A protein surface that mixes opposite charges with nonpolar patches poses a chemical problem: a binder must cover the nonpolar groups without stranding charged ones away from water. Our example is a largely helical site on the iron-only hydrogenase system regulator from Eubacteriales, and the binder is an antibody Fv. All complexes here are modeled, so every binding outcome is a prediction rather than a measurement.

Target sequence: MRYIMGIQIGDQEQDEKRVKELLSRHGHIIKTRLGLHDNTSTKTTKGLILIEFIKGFDSEIAFMEAELSELPTVEVRQMTFTQ

Starting Fv: VH: EVQLQESGPSLVKPSQTLSLTCSVTGDSLRIKFLSWIRKFPGNKLEYMGYIDSDGDTYYHPSLKSRISITRDTSKNQHYLQLSSVTTEDTATYYCANYGLDYWGEGTLVTVSA VL: DIVLTQSPATLSVTPGDSVSLSCRASQSVYPALHWYQQKSHESPRLLIKYIDELYSGIPSRFSGSGSGTDFTLSINSVETEDFGMYFCQQYSGDPPTFGGGTKLEIK

Numbering runs sequentially along each chain. Each mutant is compared with the parent sequence, the best design up to that point.

## Mutant 1

With light-chain Glu53Asp + Gly93Phe, predicted affinity falls sharply. In the parent, Glu53 forms salt bridges with target Arg18 and Arg25, while Gly93 grazes target Ser59. Aspartate may be too short, or phenylalanine too bulky, but the mutant yields no reliable complex to inspect.

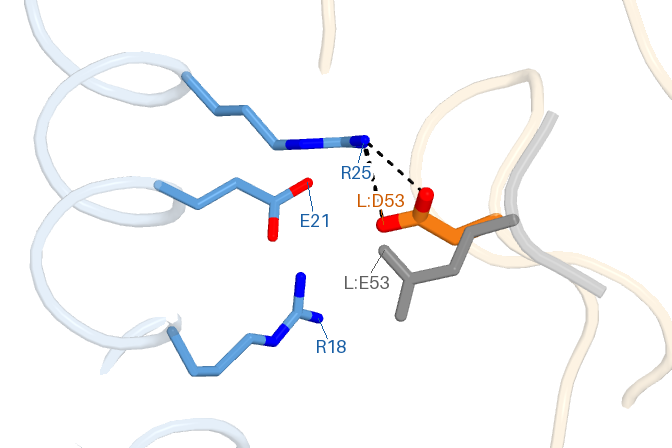
Light-chain Glu53Asp near target Arg18, Glu21 and Arg25, with the old side chain gray, the new one orange and target residues blue. Only one of the repeated predictions is pictured each time, with dashes for its possible hydrogen bonds; the text counts only contacts that most of the models share.

## Mutant 2

Heavy-chain Lys32Leu + light-chain Asp52Tyr + Ser92Arg is computed to be strongly unfavorable. Asp52 pairs with target Arg25 in the parent, whereas Lys32 and Ser92 make only glancing contacts. All three substitutions alter charge, and without a trustworthy model we cannot apportion the damage.

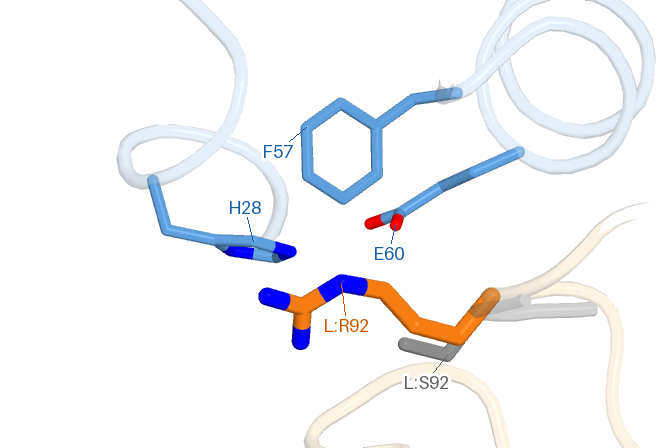
Light-chain Ser92Arg with target His28, Phe57 and Glu60.

## Mutant 3

Light-chain Tyr30Phe leaves predicted affinity about the same. Either ring only brushes target His28, so the hydroxyl appears to contribute little.

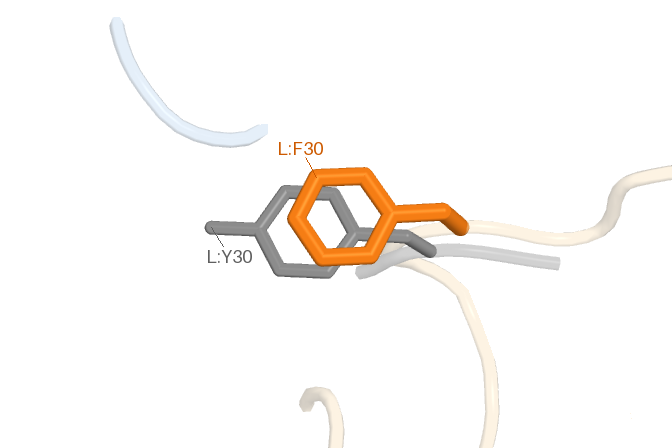
Light-chain Tyr30Phe, with no target residue near enough to draw.

## Mutant 4

For light-chain Asp52Gln + Glu53Trp + Gly93Asn, predicted affinity falls steeply, and no dependable binding arrangement emerges. Both CDR-L2 carboxylates that pair with target Arg25 are gone, including the one that also reaches Arg18. That is a plausible cause, although replacing the flexible Gly93 could also matter.

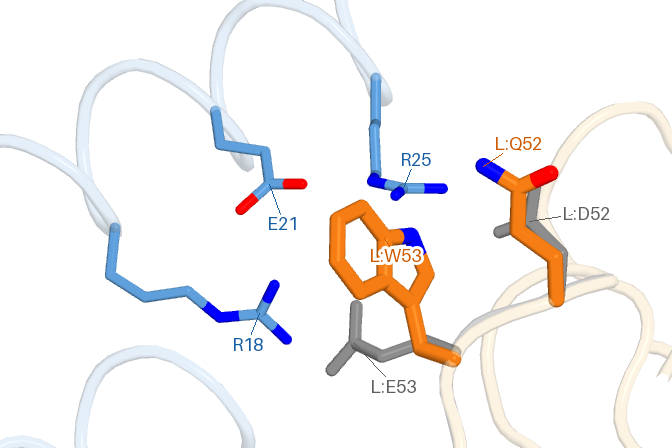
Light-chain Glu53Trp and Asp52Gln, laid onto the parent's pose, with target Arg18, Glu21 and Arg25.

## Mutant 5

Light-chain Glu53Asn alone is computed to be unfavorable. The shorter, neutral amide loses both salt bridges and scarcely reaches target Arg25. Light-chain Pro31 and Tyr50 also lose contacts with that arginine. Glu53 therefore seems worth keeping, despite the like charge of target Glu21 nearby.

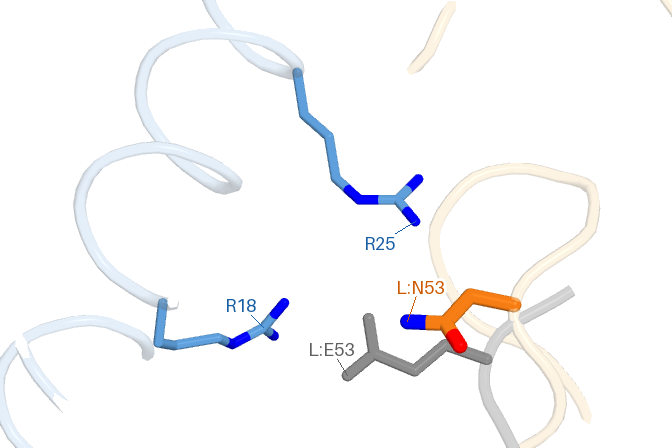
Light-chain Glu53Asn with target Arg18 and Arg25.

## Mutant 6

With light-chain Ser92His, predicted affinity rises. This CDR-L3 serine hardly meets target Phe57 and Glu60, but histidine rests against the first and hydrogen-bonds to the second. An imidazole offers both a flat face and polar nitrogens, which apparently outweighs a lost backbone hydrogen bond between light-chain Tyr50 and target Arg25. This mutant becomes the parent sequence.

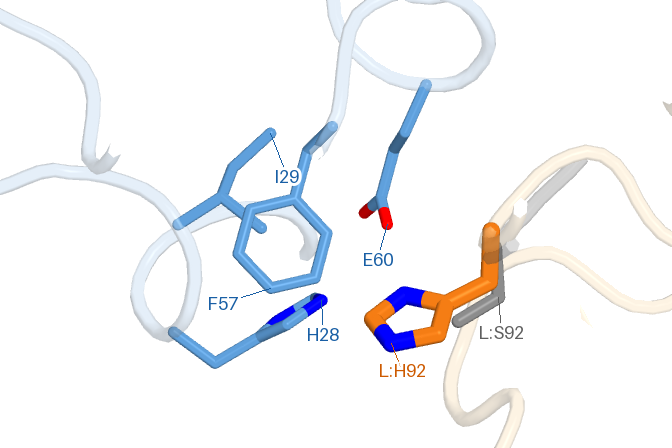
Light-chain Ser92His with target His28, Ile29, Phe57 and Glu60.

## Mutant 7

Heavy-chain Arg30Trp + light-chain His34Trp is computed to be roughly neutral. Position 30 loses a marginal contact with target Glu70. Trp34 keeps histidine's contact with target Phe63 and adds Glu67, and heavy-chain Leu100 also reaches Phe63, but light-chain Tyr50 loses its hold on that ring. The gains and losses may cancel, and the parent stays.

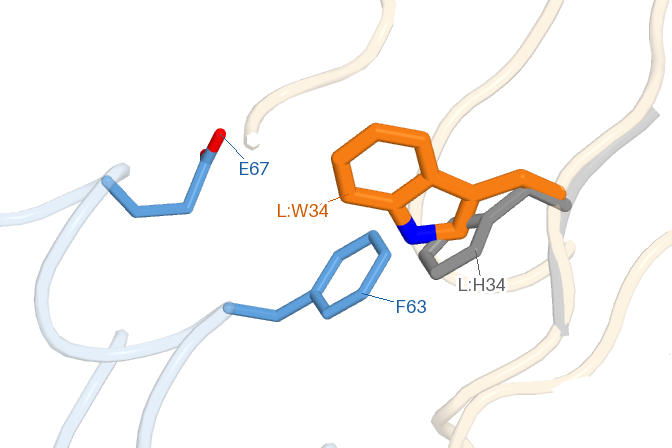
Light-chain His34Trp with target Phe63 and Glu67.

## Mutant 8

Predicted affinity holds steady with heavy-chain Asn97Ser. This CDR-H3 asparagine lies at the edge of contact with target Glu70, and serine makes no lasting contact, so there is little to lose.

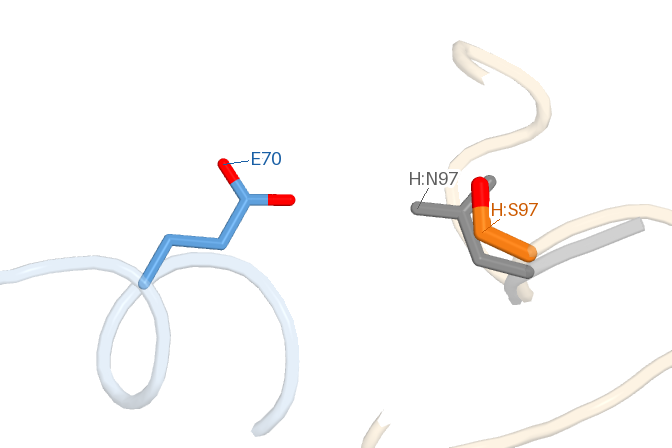
Heavy-chain Asn97Ser with target Glu70.

## Mutant 9

Light-chain Pro31Gly + Asp94Met is computed to be unfavorable. Glycine gives up proline's packing against target Arg25 and His28. Methionine lies against target Asp58 and Ser59, removing a like-charge pairing with the former but sacrificing hydrogen bonds to the latter. Light-chain Tyr50 also loses contacts with target His26 and Phe63. Either substitution could be responsible.

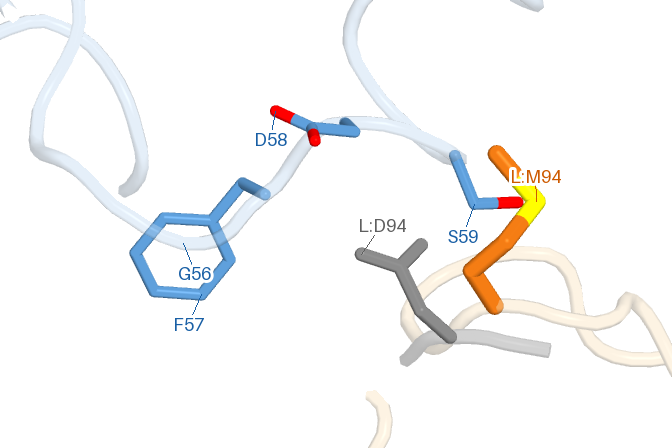
Light-chain Asp94Met with target Gly56, Phe57, Asp58 and Ser59.

## Mutant 10

Predicted affinity rises with heavy-chain Asn97Arg + light-chain Asp52Asn. The long, cationic arginine turns a marginal contact with target Glu70 into a salt bridge, while Asn52 gives up the one to target Arg25. The new ion pair is an attractive explanation, but neither substitution is tested alone. Both enter the parent sequence.

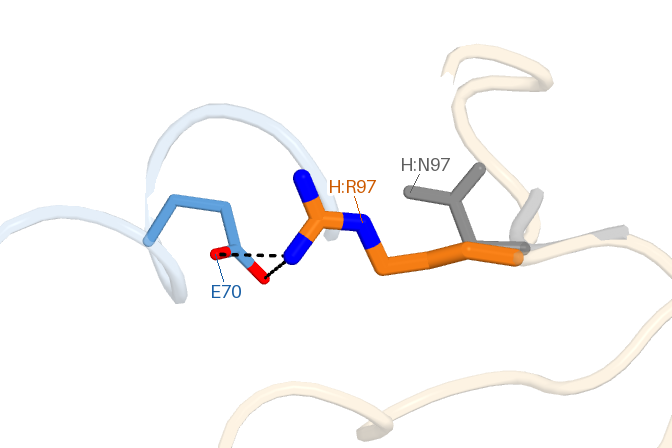
Heavy-chain Asn97Arg with target Glu70.

## Mutant 11

Heavy-chain Lys32Arg + light-chain Pro31Asp + Tyr91Asn is computed to be favorable. Lys32 lies against target Ser69, whereas Arg32 forms a salt bridge with Glu65. Asp31 trades proline's contact with target His28 for a salt bridge to Arg25, which now also hydrogen-bonds to light-chain Asn52 and Tyr50. Asn91 retains tyrosine's backbone hydrogen bond to target Glu60 and its contact with Phe63. Better charge matching probably helps, and all three are carried forward.

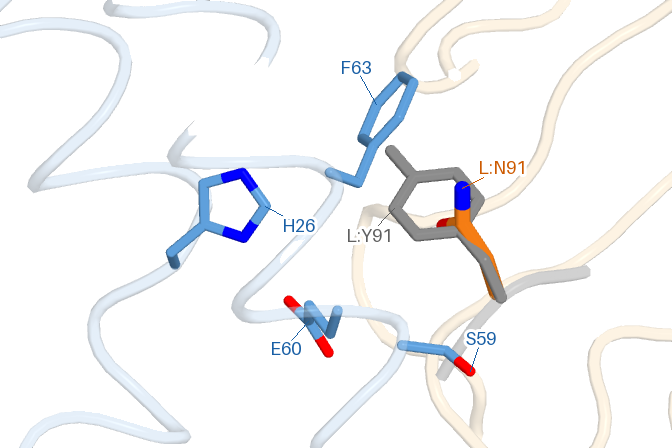
Light-chain Tyr91Asn with target His26, Ser59, Glu60 and Phe63.

## Mutant 12

With heavy-chain Arg32Lys + Arg97Asn + light-chain Asn91Tyr, predicted affinity falls. These reversions remove the salt bridges to target Glu65 and Glu70, while position 91 keeps the same partners. Losing the two bridges together is the likeliest cost. Notice that lysine, despite its charge, returns to target Ser69.

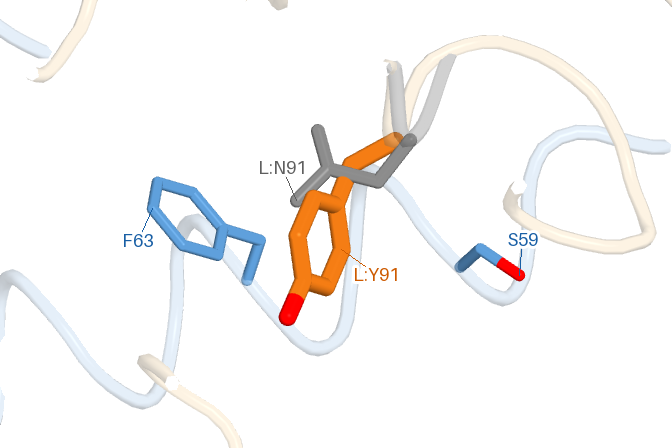
Light-chain Asn91Tyr with target Ser59 and Phe63.

## Mutant 13

Heavy-chain Ser53Lys + light-chain Asp94Pro is computed to be unfavorable. Lys53 only skims target Glu65, where serine has no stable contact. Proline rests on target Ser59 but cannot reproduce aspartate's hydrogen bonds to that side chain and to the backbone of Asp58 and Ser59. Light-chain Asn91 gains a hydrogen bond to Ser59, apparently too little to compensate.

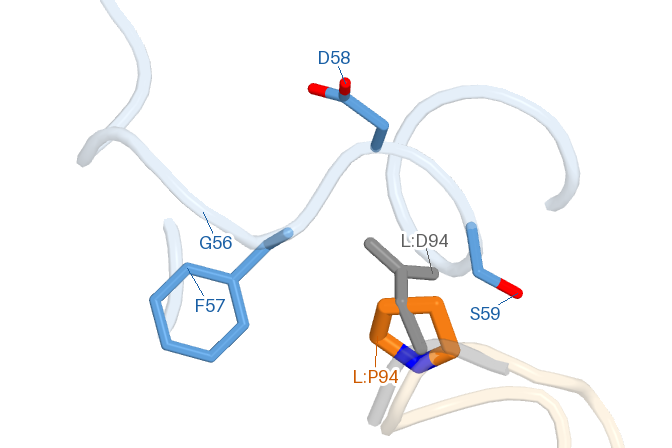
Light-chain Asp94Pro with target Gly56, Phe57, Asp58 and Ser59.

## Mutant 14

Heavy-chain Ser53Lys by itself leaves predicted affinity essentially unchanged. Neither residue engages the target consistently, so the added charge has no partner. This points to Asp94Pro as the costly substitution in the previous mutant.

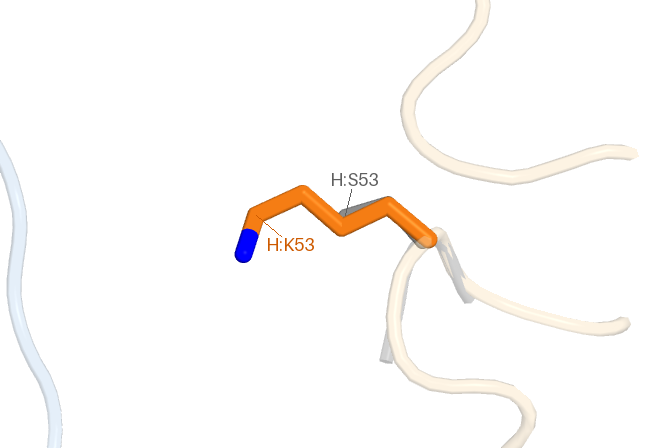
Heavy-chain Ser53Lys, with no target residue within drawing range.

## Mutant 15

In the current parent, light-chain Tyr30Phe is again computed to be neutral. Tyr30 now packs against target His28, and phenylalanine does likewise, suggesting that the ring suffices. Tyrosine is retained.

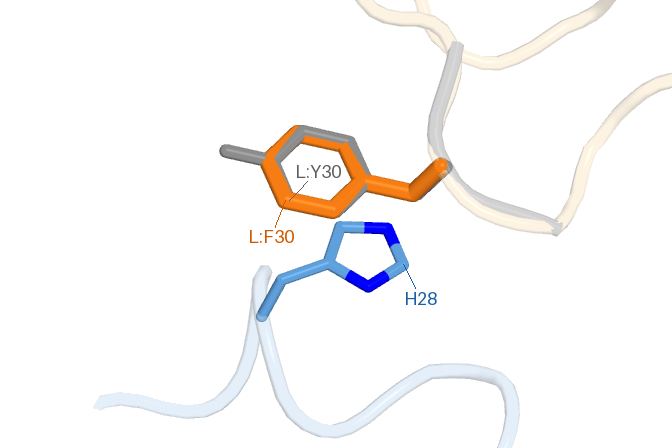
Light-chain Tyr30Phe with target His28.

## Mutant 16

Heavy-chain Arg97Asn + light-chain Asn91Phe + Asp94Ser produces little change in predicted affinity. The salt bridge to target Glu70 disappears, but Phe91 adds packing against target Glu60 while keeping the backbone bond and the Phe63 contact. Ser94 still hydrogen-bonds to target Ser59, without aspartate's repulsion from Asp58. Either these changes offset the lost bridge or that bridge contributes only modestly. The parent stays.

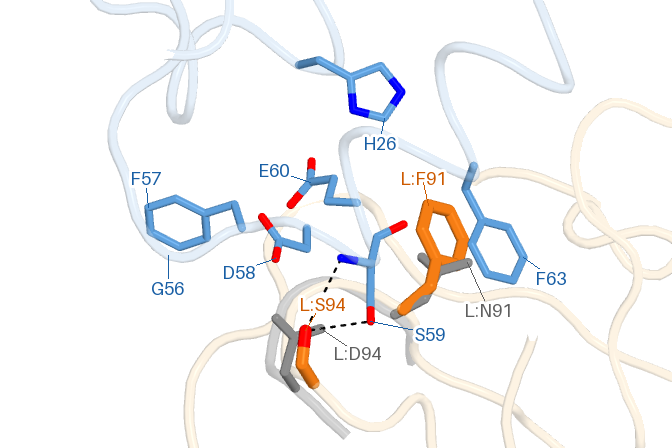
Light-chain Asn91Phe and Asp94Ser with target residues including Asp58, Ser59, Glu60 and Phe63.

## What the target wants

The best design is mutant 11, with predicted affinity far above the starting Fv's and a confidently modeled interface. It carries heavy-chain Lys32Arg + Asn97Arg and light-chain Pro31Asp + Asp52Asn + Tyr91Asn + Ser92His.

Final Fv: VH: EVQLQESGPSLVKPSQTLSLTCSVTGDSLRIRFLSWIRKFPGNKLEYMGYIDSDGDTYYHPSLKSRISITRDTSKNQHYLQLSSVTTEDTATYYCARYGLDYWGEGTLVTVSA VL: DIVLTQSPATLSVTPGDSVSLSCRASQSVYDALHWYQQKSHESPRLLIKYINELYSGIPSRFSGSGSGTDFTLSINSVETEDFGMYFCQQNHGDPPTFGGGTKLEIK

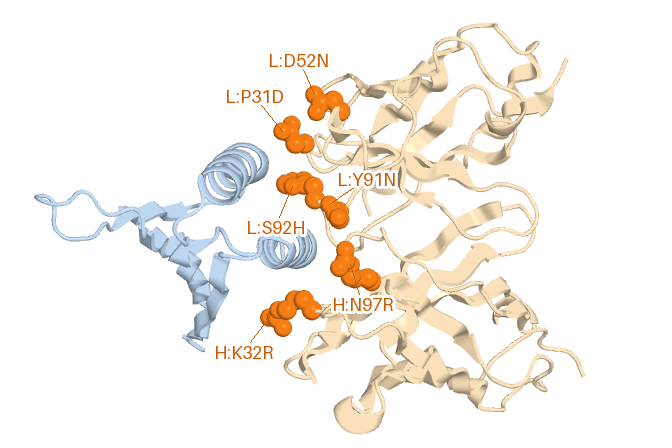
The whole final complex, with the target pale blue, the binder pale orange and side chains that differ from the start as orange spheres.

The predictions favor charges placed within reach of specific partners. Target Arg18 and Arg25 call for glutamate at light-chain 53, with Asp31 and Asn52 also meeting Arg25. Target Glu65 and Glu70 suit arginines at heavy-chain 32 and 97, although the latter can be replaced alongside other substitutions. Light-chain Lys49 pairs with target Glu67.

Aromatic rings cover the nonpolar center: heavy-chain Phe33, Tyr50 and Tyr98 around target Ala62, and light-chain His34 and Tyr50 on Phe63. Light-chain 92 favors histidine, which serves target Phe57 and Glu60 together. Light-chain 91 bonds through its backbone and accepts an amide or a ring, while 94 appears to want a small hydrogen-bonding side chain for target Ser59.

The models argue against neutralizing light-chain Glu53, putting nonpolar residues at light-chain 94, or dropping both heavy-chain arginines together. Replacing light-chain Gly93 is suspect, though never tested alone, and extra bulk or unpaired charge brings no predicted benefit by itself.